# Antibody Fv mutations against a cytidyltransferase-like domain-containing protein

The target was a cytidyltransferase-like domain-containing protein from a marine sediment metagenome.

Target sequence: MKMVLVSGGFDPLHDGHLDLLEGAAQYGSVIVALTSDAWLVRKKGYAFLPWLVRARILRALEPVHDVINFNDGDNSTCSALLKVLPQIFANGGDRTEADSREHEVCHKFGIKELFDVGGPKKVSSQGLVNDAIFECTGLRP

Starting Fv, numbered sequentially along each chain: VH: DVQLQESGPSLVKPSQTLSLTCSVTGDSEYDGLWSWIRKFPGNRLEYMGYVNYNQRTWYNPSLKSRISITRDTSKNQYYLDLNSVTTEDTATYYCANFILEYWGQGTLVTVSA VL: DIVLTQSPATLSVTPGNSVSLSCRASQSIKLNLHWYQQKSHESPRLLIKAAALKESGIPSRFSGSGSGTDFTLSINSVETEDFGMYFCQQRKYDPETFGGGTKLEIK

Predicted structure:
Amino acid sequence: MKMVLVSGGFDPLHDGHLDLLEGAAQYGSVIVALTSDAWLVRKKGYAFLPWLVRARILRALEPVHDVINFNDGDNSTCSALLKVLPQIFANGGDRTEADSREHEVCHKFGIKELFDVGGPKKVSSQGLVNDAIFECTGLRP
Amino acid sequence: DVQLQESGPSLVKPSQTLSLTCSVTGDSEYDGLWSWIRKFPGNRLEYMGYVNYNQRTWYNPSLKSRISITRDTSKNQYYLDLNSVTTEDTATYYCANFILEYWGQGTLVTVSA
Amino acid sequence: DIVLTQSPATLSVTPGNSVSLSCRASQSIKLNLHWYQQKSHESPRLLIKAAALKESGIPSRFSGSGSGTDFTLSINSVETEDFGMYFCQQRKYDPETFGGGTKLEIK
């Protein structure tokens, strides 16, 4: 089985995430390394959906072969890369290079890095949440 | 932590179907792929295949016509069926997670008349 | 299929001495080689993943090295609990395959 690893928070899920996942699925079986609730809090100040809910939603998507957790305490995907040892690490359009640590792992273990999978990023989960807050309150976060 | 336990018959007659159950306890919801591995007399190990949360499978081509791996998510159980067994299928059968980090204790299945 | 050839088949050692176990792949698997220990009547235990990365709780006397086709598991100052079977495994190519094992036994 050719495995393609994709990482992220997916919180909340949007169609740009589907573009990434469908693009990645063209290269093999997509494993989603789903970031922790703690990672979401560190990154954006909240977790909109708990990990098990996000995993259940992702597992319902046709291009997703599986969803796994991993230790993301260092804010990188390195532990997931070492856990899975995929053939491909696929990155979306807002990343032109992996984190230097992720790049070193991929190079060392023969993992092919792909960038711009799923085309340019047009939507963000943070942006969607901020827009909803503005619509409901008139306040920009 | 995850704990795995194999169960099933220890003796199967040739031409019958070998059927085993893997029961999983602990934090199993974080792993979606579960594997079966067997160890023959003489210590040769063979990776048999896996099943994911949606019943999608991969089977070792050496077994593809005879093997079926399924799951019952509500019971947190995974099943191995191996059809048309011969004495060459005598082995200790293990279930394990995808990355082979957690293994069951193994169950010896002897195929003999 | 990738063939992993382990040598020697049996390795007799006096506790306190050091040993090296070999695993050779039929084609390059880069660093995608894993080592397992299996003691009598126990399940395999993952020792080292990805050629050299020790798993949590594995004693410092164990180490792995190698890349491409040639890999080594080293045990410095073998202890009595180390006796048993050692298997290498590759997961770079389907099907995943294991070596035939090395039995480490008391001399």

All structures and binding effects described here were predicted by computation, not measured.

## Design 1: VH N52S and VL L53W

VH Asn52, in CDR-H2, hydrogen-bonded to the backbone of target His65, and VL Leu53, in CDR-L2, rested against target Leu82. With both replaced, predicted binding was much weaker than for the starting Fv, which remained the running best. No reliable complex emerged. Serine may have been too short to reach the backbone, or tryptophan too bulky beside the helix.

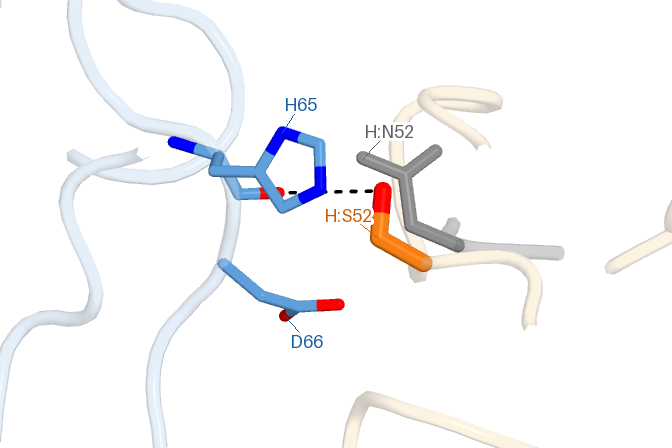
VH N52S near target His65 and Asp66, with the old side chain gray, the new one orange and target residues blue. Here and below, any dashes link polar atoms that lie close in one sampled model; the description keeps to bonds found in a majority of the models.

## Design 2: VH E29P and VH R56K

The backbone of VH Glu29, in CDR-H1, hydrogen-bonded to target Arg59, while VH Arg56, in CDR-H2, bonded to the backbone of target Glu62. Predicted affinity fell sharply, and the Fv could not be placed with confidence. Proline may have distorted CDR-H1, and lysine, although still positive, lacks arginine's reach and spread of donors.

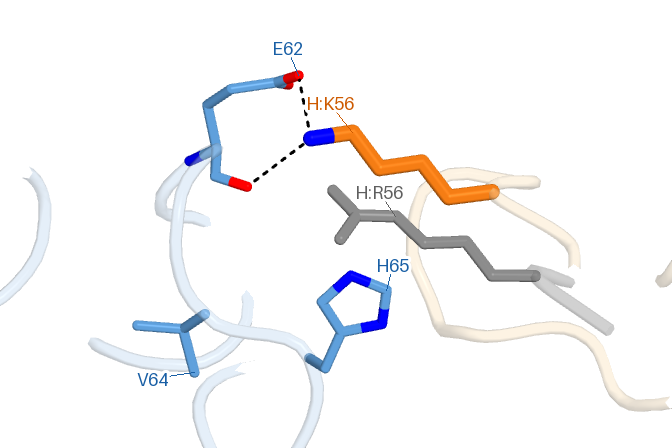
VH R56K with target Glu62, Val64 and His65.

## Design 3: VH F98Y and VL L31T

VH Phe98, in CDR-H3, lay against target Met1 and Met3, and VL Leu31, in CDR-L1, against target Lys108 and Phe109. This design was a far poorer predicted binder, with no dependable binding mode. The smaller, more polar threonine may have covered Phe109 poorly, though the two mutations could not be separated.

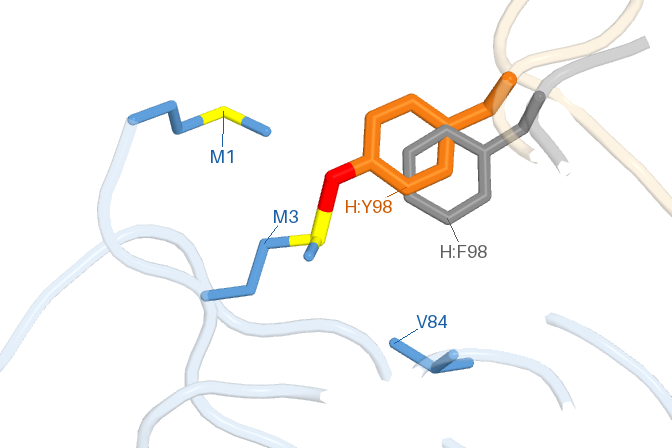
VH F98Y beside target Met1, Met3 and Val84.

## Design 4: VH Y30G, VH N52H and VH Y53W

VH Tyr30 packed against target Trp51, Leu52 and Asn69, and VH Asn52 bonded to the target His65 backbone. VH Tyr53 contacted target Arg59, His65 and Asp66 and hydrogen-bonded to the Arg59 and Val64 backbones. Predicted binding became much weaker, and the complex was left uncertain. Removing the CDR-H1 ring while enlarging two CDR-H2 side chains may have disrupted both patches.

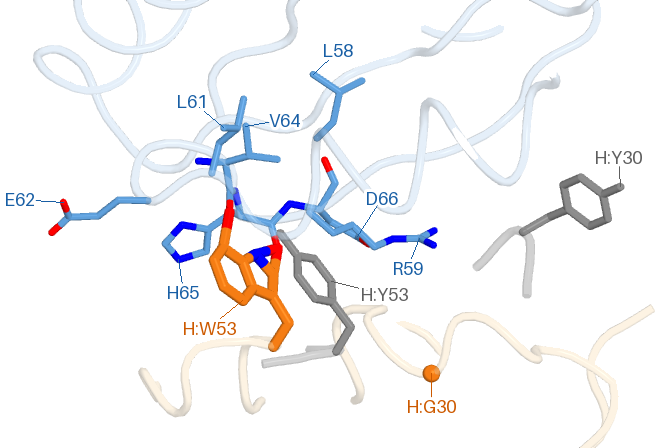
VH Y53W and Y30G, with target residues including Arg59, Val64, His65 and Asp66.

## Design 5: VH D31E and VL N32Q

VH Asp31 only grazed target Arg59, and VL Asn32 scarcely reached target Leu85 and Phe109. Lengthening each by a methylene gave stronger predicted binding, and this design became the running best. VH Glu31 stayed marginal, but VL Gln32 packed against Leu85 and hydrogen-bonded to the Phe109 backbone. The longer amide probably supplied useful reach, although it was not tested alone. VH Tyr53 lost its packing against target His65 and Asp66.

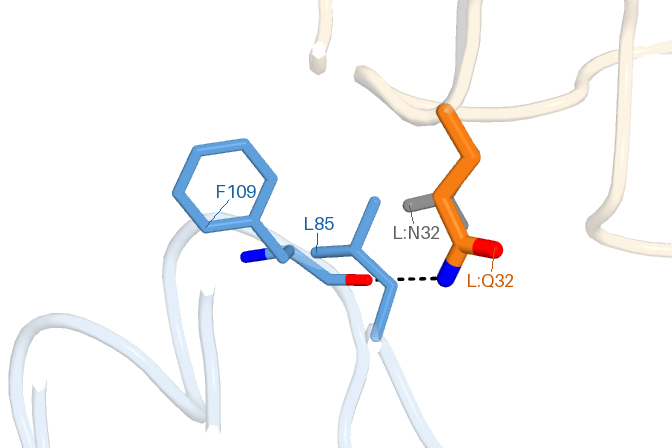
VL N32Q with target Leu85 and Phe109.

## Design 6: VH L33H and VH N54M

VH Leu33 lay against target His65 and Asp66, bonding to the latter through its own backbone. VH Asn54 hydrogen-bonded to the target Arg59 backbone. Against the running best, predicted affinity fell steeply, and no credible pose was found. Methionine could not supply asparagine's side-chain hydrogen bond, and a polar ring may have fitted the leucine's site badly.

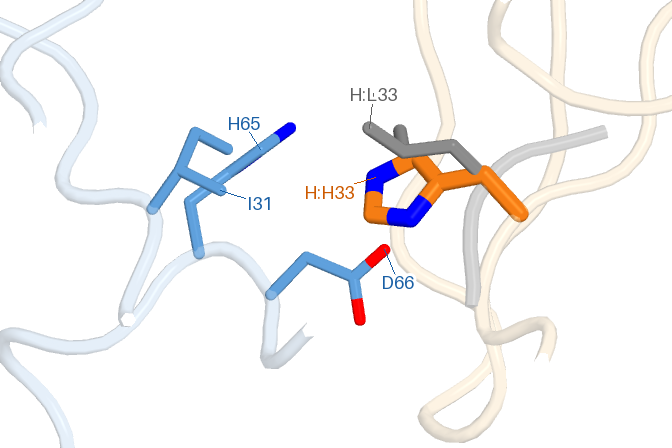
VH L33H near target Ile31, His65 and Asp66.

## Design 7: VH Y30R and VH Y50W

VH Tyr30 covered target Trp51, Leu52 and Asn69. VH Tyr50, in CDR-H2, touched target Met1 and His65 and hydrogen-bonded to the histidine. The result was a much poorer predicted binder whose position was unresolved. Arginine brought charge to a largely hydrophobic patch and tryptophan removed the hydroxyl at position 50; either could have been costly.

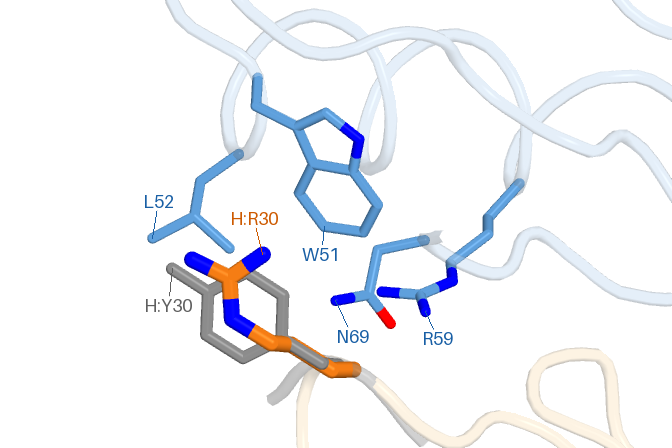
VH Y30R facing target Trp51, Leu52, Arg59 and Asn69.

## Design 8: VH Y30F and VH Y50P

The same tyrosines were mutated, VH Tyr30 at the target Trp51 patch and VH Tyr50 at target Met1 and His65. Predicted binding was far weaker, with no trustworthy complex. Phenylalanine kept the ring, so proline was the likelier cause, as it removed both ring and hydroxyl and constrained the backbone.

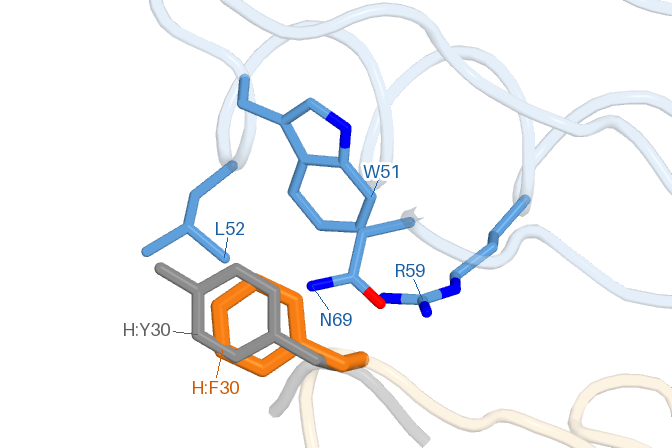
VH Y30F with target Trp51, Leu52, Arg59 and Asn69.

## Design 9: VH Y30T and VL L31I

VH Tyr30 sat against target Trp51, Leu52 and Asn69, and VL Leu31 against target Lys108 and Phe109. Predicted affinity dropped a long way, and no pose was convincing. Threonine was probably too small to span the tyrosine's patch, and isoleucine, branched nearer the backbone, may not have reproduced leucine's fit.

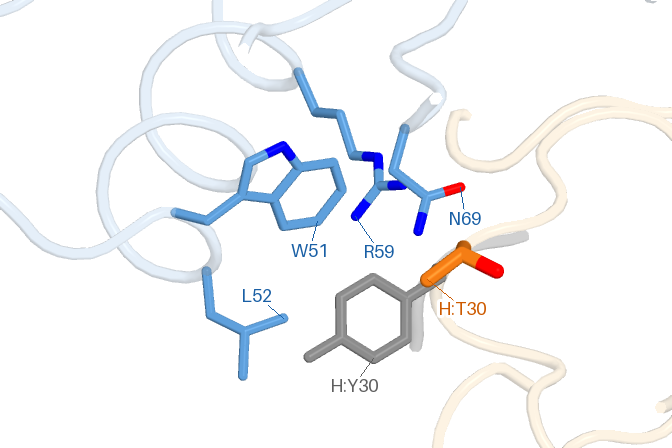
VH Y30T beside target Trp51, Leu52, Arg59 and Asn69.

## Design 10: VH E29N, VH Y30F and VH R56Y

In the running best, VH Glu29 touched target Leu52 and kept its backbone bond to Arg59, next to VH Tyr30 on the Trp51 patch. VH Arg56 bonded to the backbones of target Glu62 and Val64. This combination was a far poorer predicted binder and could not be placed reliably. Shortening position 29 and removing arginine's donors were plausible costs, as was losing the Tyr30 hydroxyl.

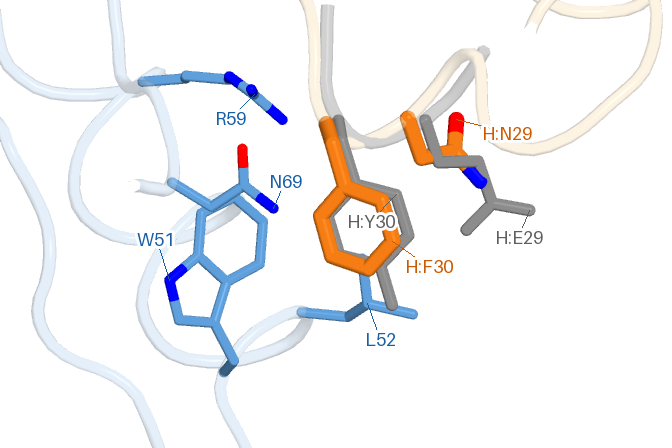
VH Y30F and E29N near target Trp51, Leu52, Arg59 and Asn69.

## Design 11: VH E29Y, VH Y53H and VH N54K

VH Glu29 contacted target Leu52 and Arg59, VH Tyr53 packed against Arg59, and VH Asn54 bonded to the Arg59 backbone. Predicted affinity rose, making this the running best.

VH Tyr29 kept the glutamate's contacts, and VH His53 added a hydrogen bond to the target Arg59 backbone. VH Lys54 lay against target Ala60 and bonded to the backbones of Arg59, Leu61 and Val64. Carbonyls exposed where a helix gives way to a loop suit a lysine, which may explain the gain, though no mutation was isolated. Elsewhere, VH Tyr30 drew away from target Leu52, VH Arg56 lost its bond to Val64, and VL Lys92 lost its bond to Gln87.

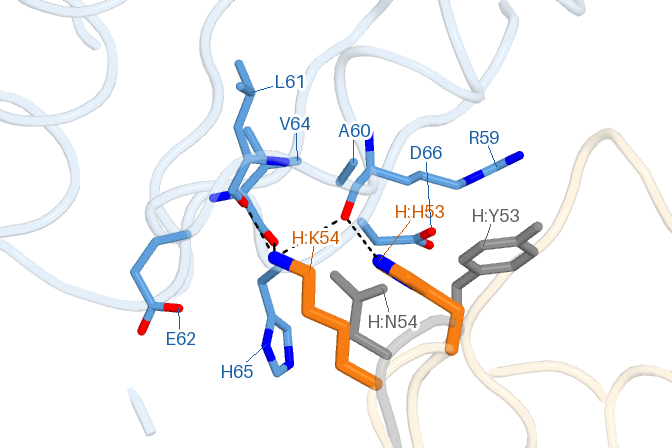
VH N54K and Y53H along the target segment from Arg59 to Asp66.

## Design 12: VH F98Y and VH I99T

In CDR-H3, VH Phe98 rested on target Met3 and VH Ile99 on target Lys83. The pair gave a better predicted binder and was carried forward as the running best.

VH Tyr98 kept the Met3 contact, whereas VH Thr99 hardly reached Lys83. VH Lys54 traded its bond to the target Arg59 backbone for one to Glu62, and VH Arg56 lost its hydrogen bond and salt bridge to Glu62. These contacts did not readily explain the gain. Tolerance of F98Y here pointed toward VL L31T as the problem in design 3, although the background differed.

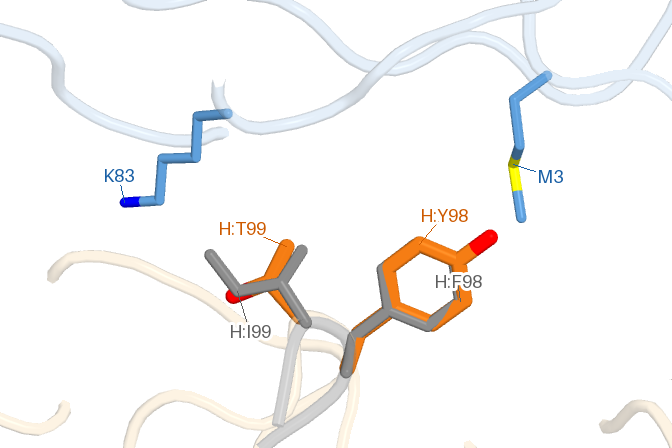
VH F98Y and I99T with target Met3 and Lys83.

## Design 13: VH G32W, VH Y50W and VL L31F

VH Gly32 bonded through its backbone to target Asp66. VH Tyr50 packed against target Met1, Met3 and His65 and hydrogen-bonded to His65, while VL Leu31 touched target Lys108 and Phe109. With all three enlarged, predicted binding was much weaker.

VH Trp32 contacted target Asp66, Ile68 and Lys83, but the backbone bond was gone and VH Leu33 no longer packed against Asp66. VH Trp50 lost Met3 and the His65 hydrogen bond; VL Phe31 kept the leucine's partners. Added bulk apparently failed to compensate for the lost polar contacts.

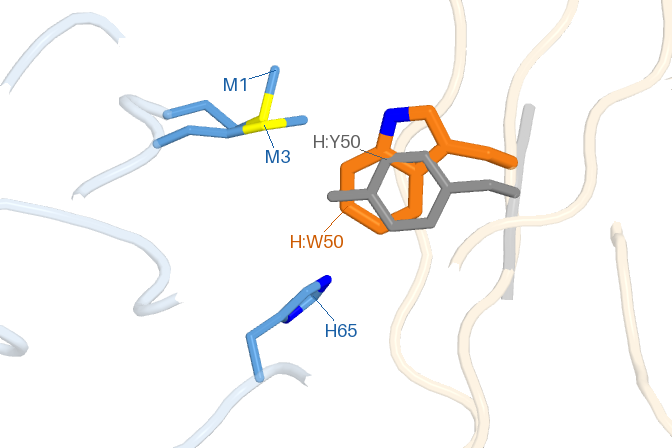
VH Y50W near target Met1, Met3 and His65.

## Design 14: VH Y30F and VL R91V

VH Tyr30 again covered target Trp51, Leu52 and Asn69, while VL Arg91, in CDR-L3, only brushed target Lys83 and Val84. Predicted affinity fell relative to the running best.

VH Phe30 lost Leu52, and VL Val91 merely grazed target Leu85. VH Glu31 gained a salt bridge to target Lys83 and VH Leu33 a backbone bond to Asp66, but VH Tyr50 lost its hold on His65. This suggested an unfavorable shift of the interface, attributable to neither mutation alone.

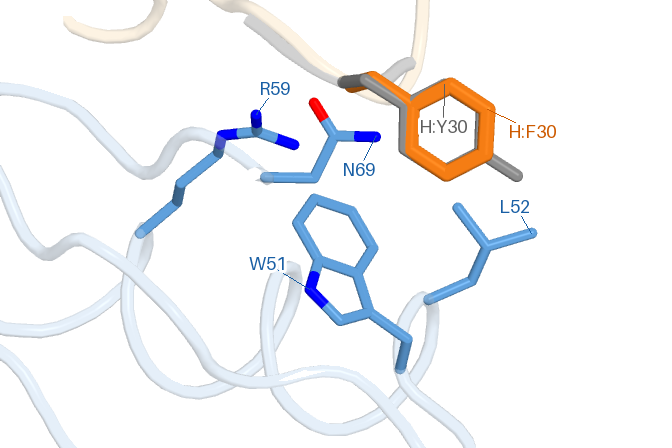
VH Y30F against target Trp51, Leu52, Arg59 and Asn69.

## Design 15: VH G32Y and VH R56E

VH Gly32 made its backbone bond to target Asp66, and VH Arg56 by then had only slight contact with target Ser29 and His65. This was a poorer predicted binder than the running best.

VH Glu56 hydrogen-bonded to His65, and VH Tyr32 packed against target Arg59 and Asp66 without the backbone bond. As with tryptophan, a ring at position 32 may have prevented close approach to the strand. A negative charge near target Glu62 may also have contributed.

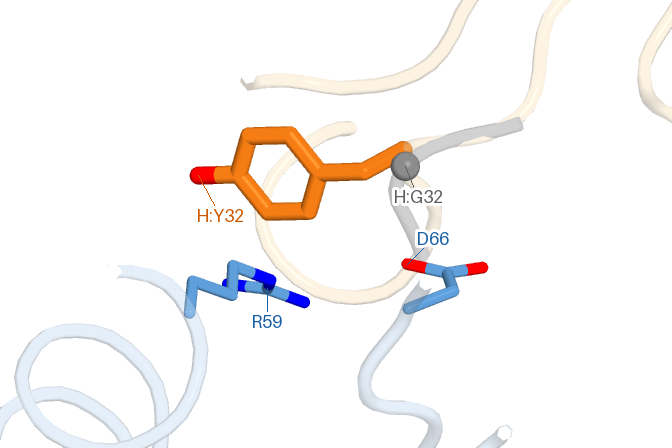
VH G32Y with target Arg59 and Asp66.

## Final design

Design 12 was the best overall, with much stronger predicted binding than the starting Fv and a moderately confident interface. It carried VH E29Y, D31E, Y53H, N54K, F98Y and I99T, together with VL N32Q.

Final sequence: VH: DVQLQESGPSLVKPSQTLSLTCSVTGDSYYEGLWSWIRKFPGNRLEYMGYVNHKQRTWYNPSLKSRISITRDTSKNQYYLDLNSVTTEDTATYYCANYTLEYWGQGTLVTVSA VL: DIVLTQSPATLSVTPGNSVSLSCRASQSIKLQLHWYQQKSHESPRLLIKAAALKESGIPSRFSGSGSGTDFTLSINSVETEDFGMYFCQQRKYDPETFGGGTKLEIK

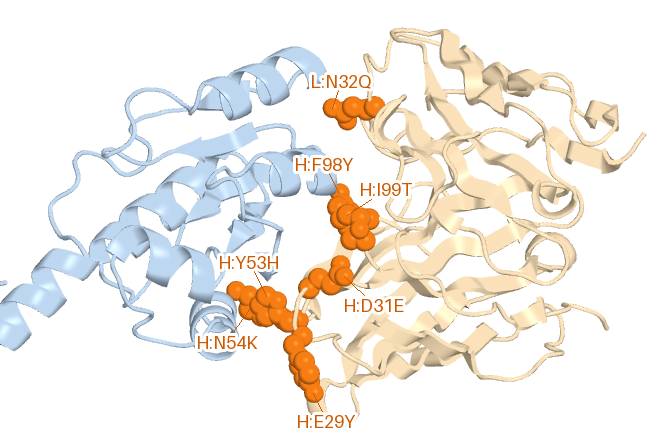
The final complex, with the target pale blue, the Fv pale orange and side chains that differ from the start shown as orange spheres.

## What the predictions favor

The predictions favored hydrogen-bond donors in CDR-H2 facing the target backbone from Arg59 to His65, supplied by VH Asn52, His53 and Lys54. They also favored aromatic side chains at the hydrophobic patches: VH Tyr29 at target Leu52, VH Tyr30 at Trp51 and Leu52, and VH Tyr50 and Tyr98 around Met1 and Met3, with Tyr50 also bonding to His65. At target Asp66, the preferred arrangement was VH Gly32 beside Leu33. Near target Phe109, it was VL Leu31 for packing and the longer amide of VL Gln32 for reaching the backbone.

The changes to avoid were large rings at VH 32 and replacement of VH Tyr30, Tyr50, Asn52, Arg56 or VL Leu31, all of which accompanied weaker predicted binding. Because every design combined mutations, these single-position preferences remained inferences.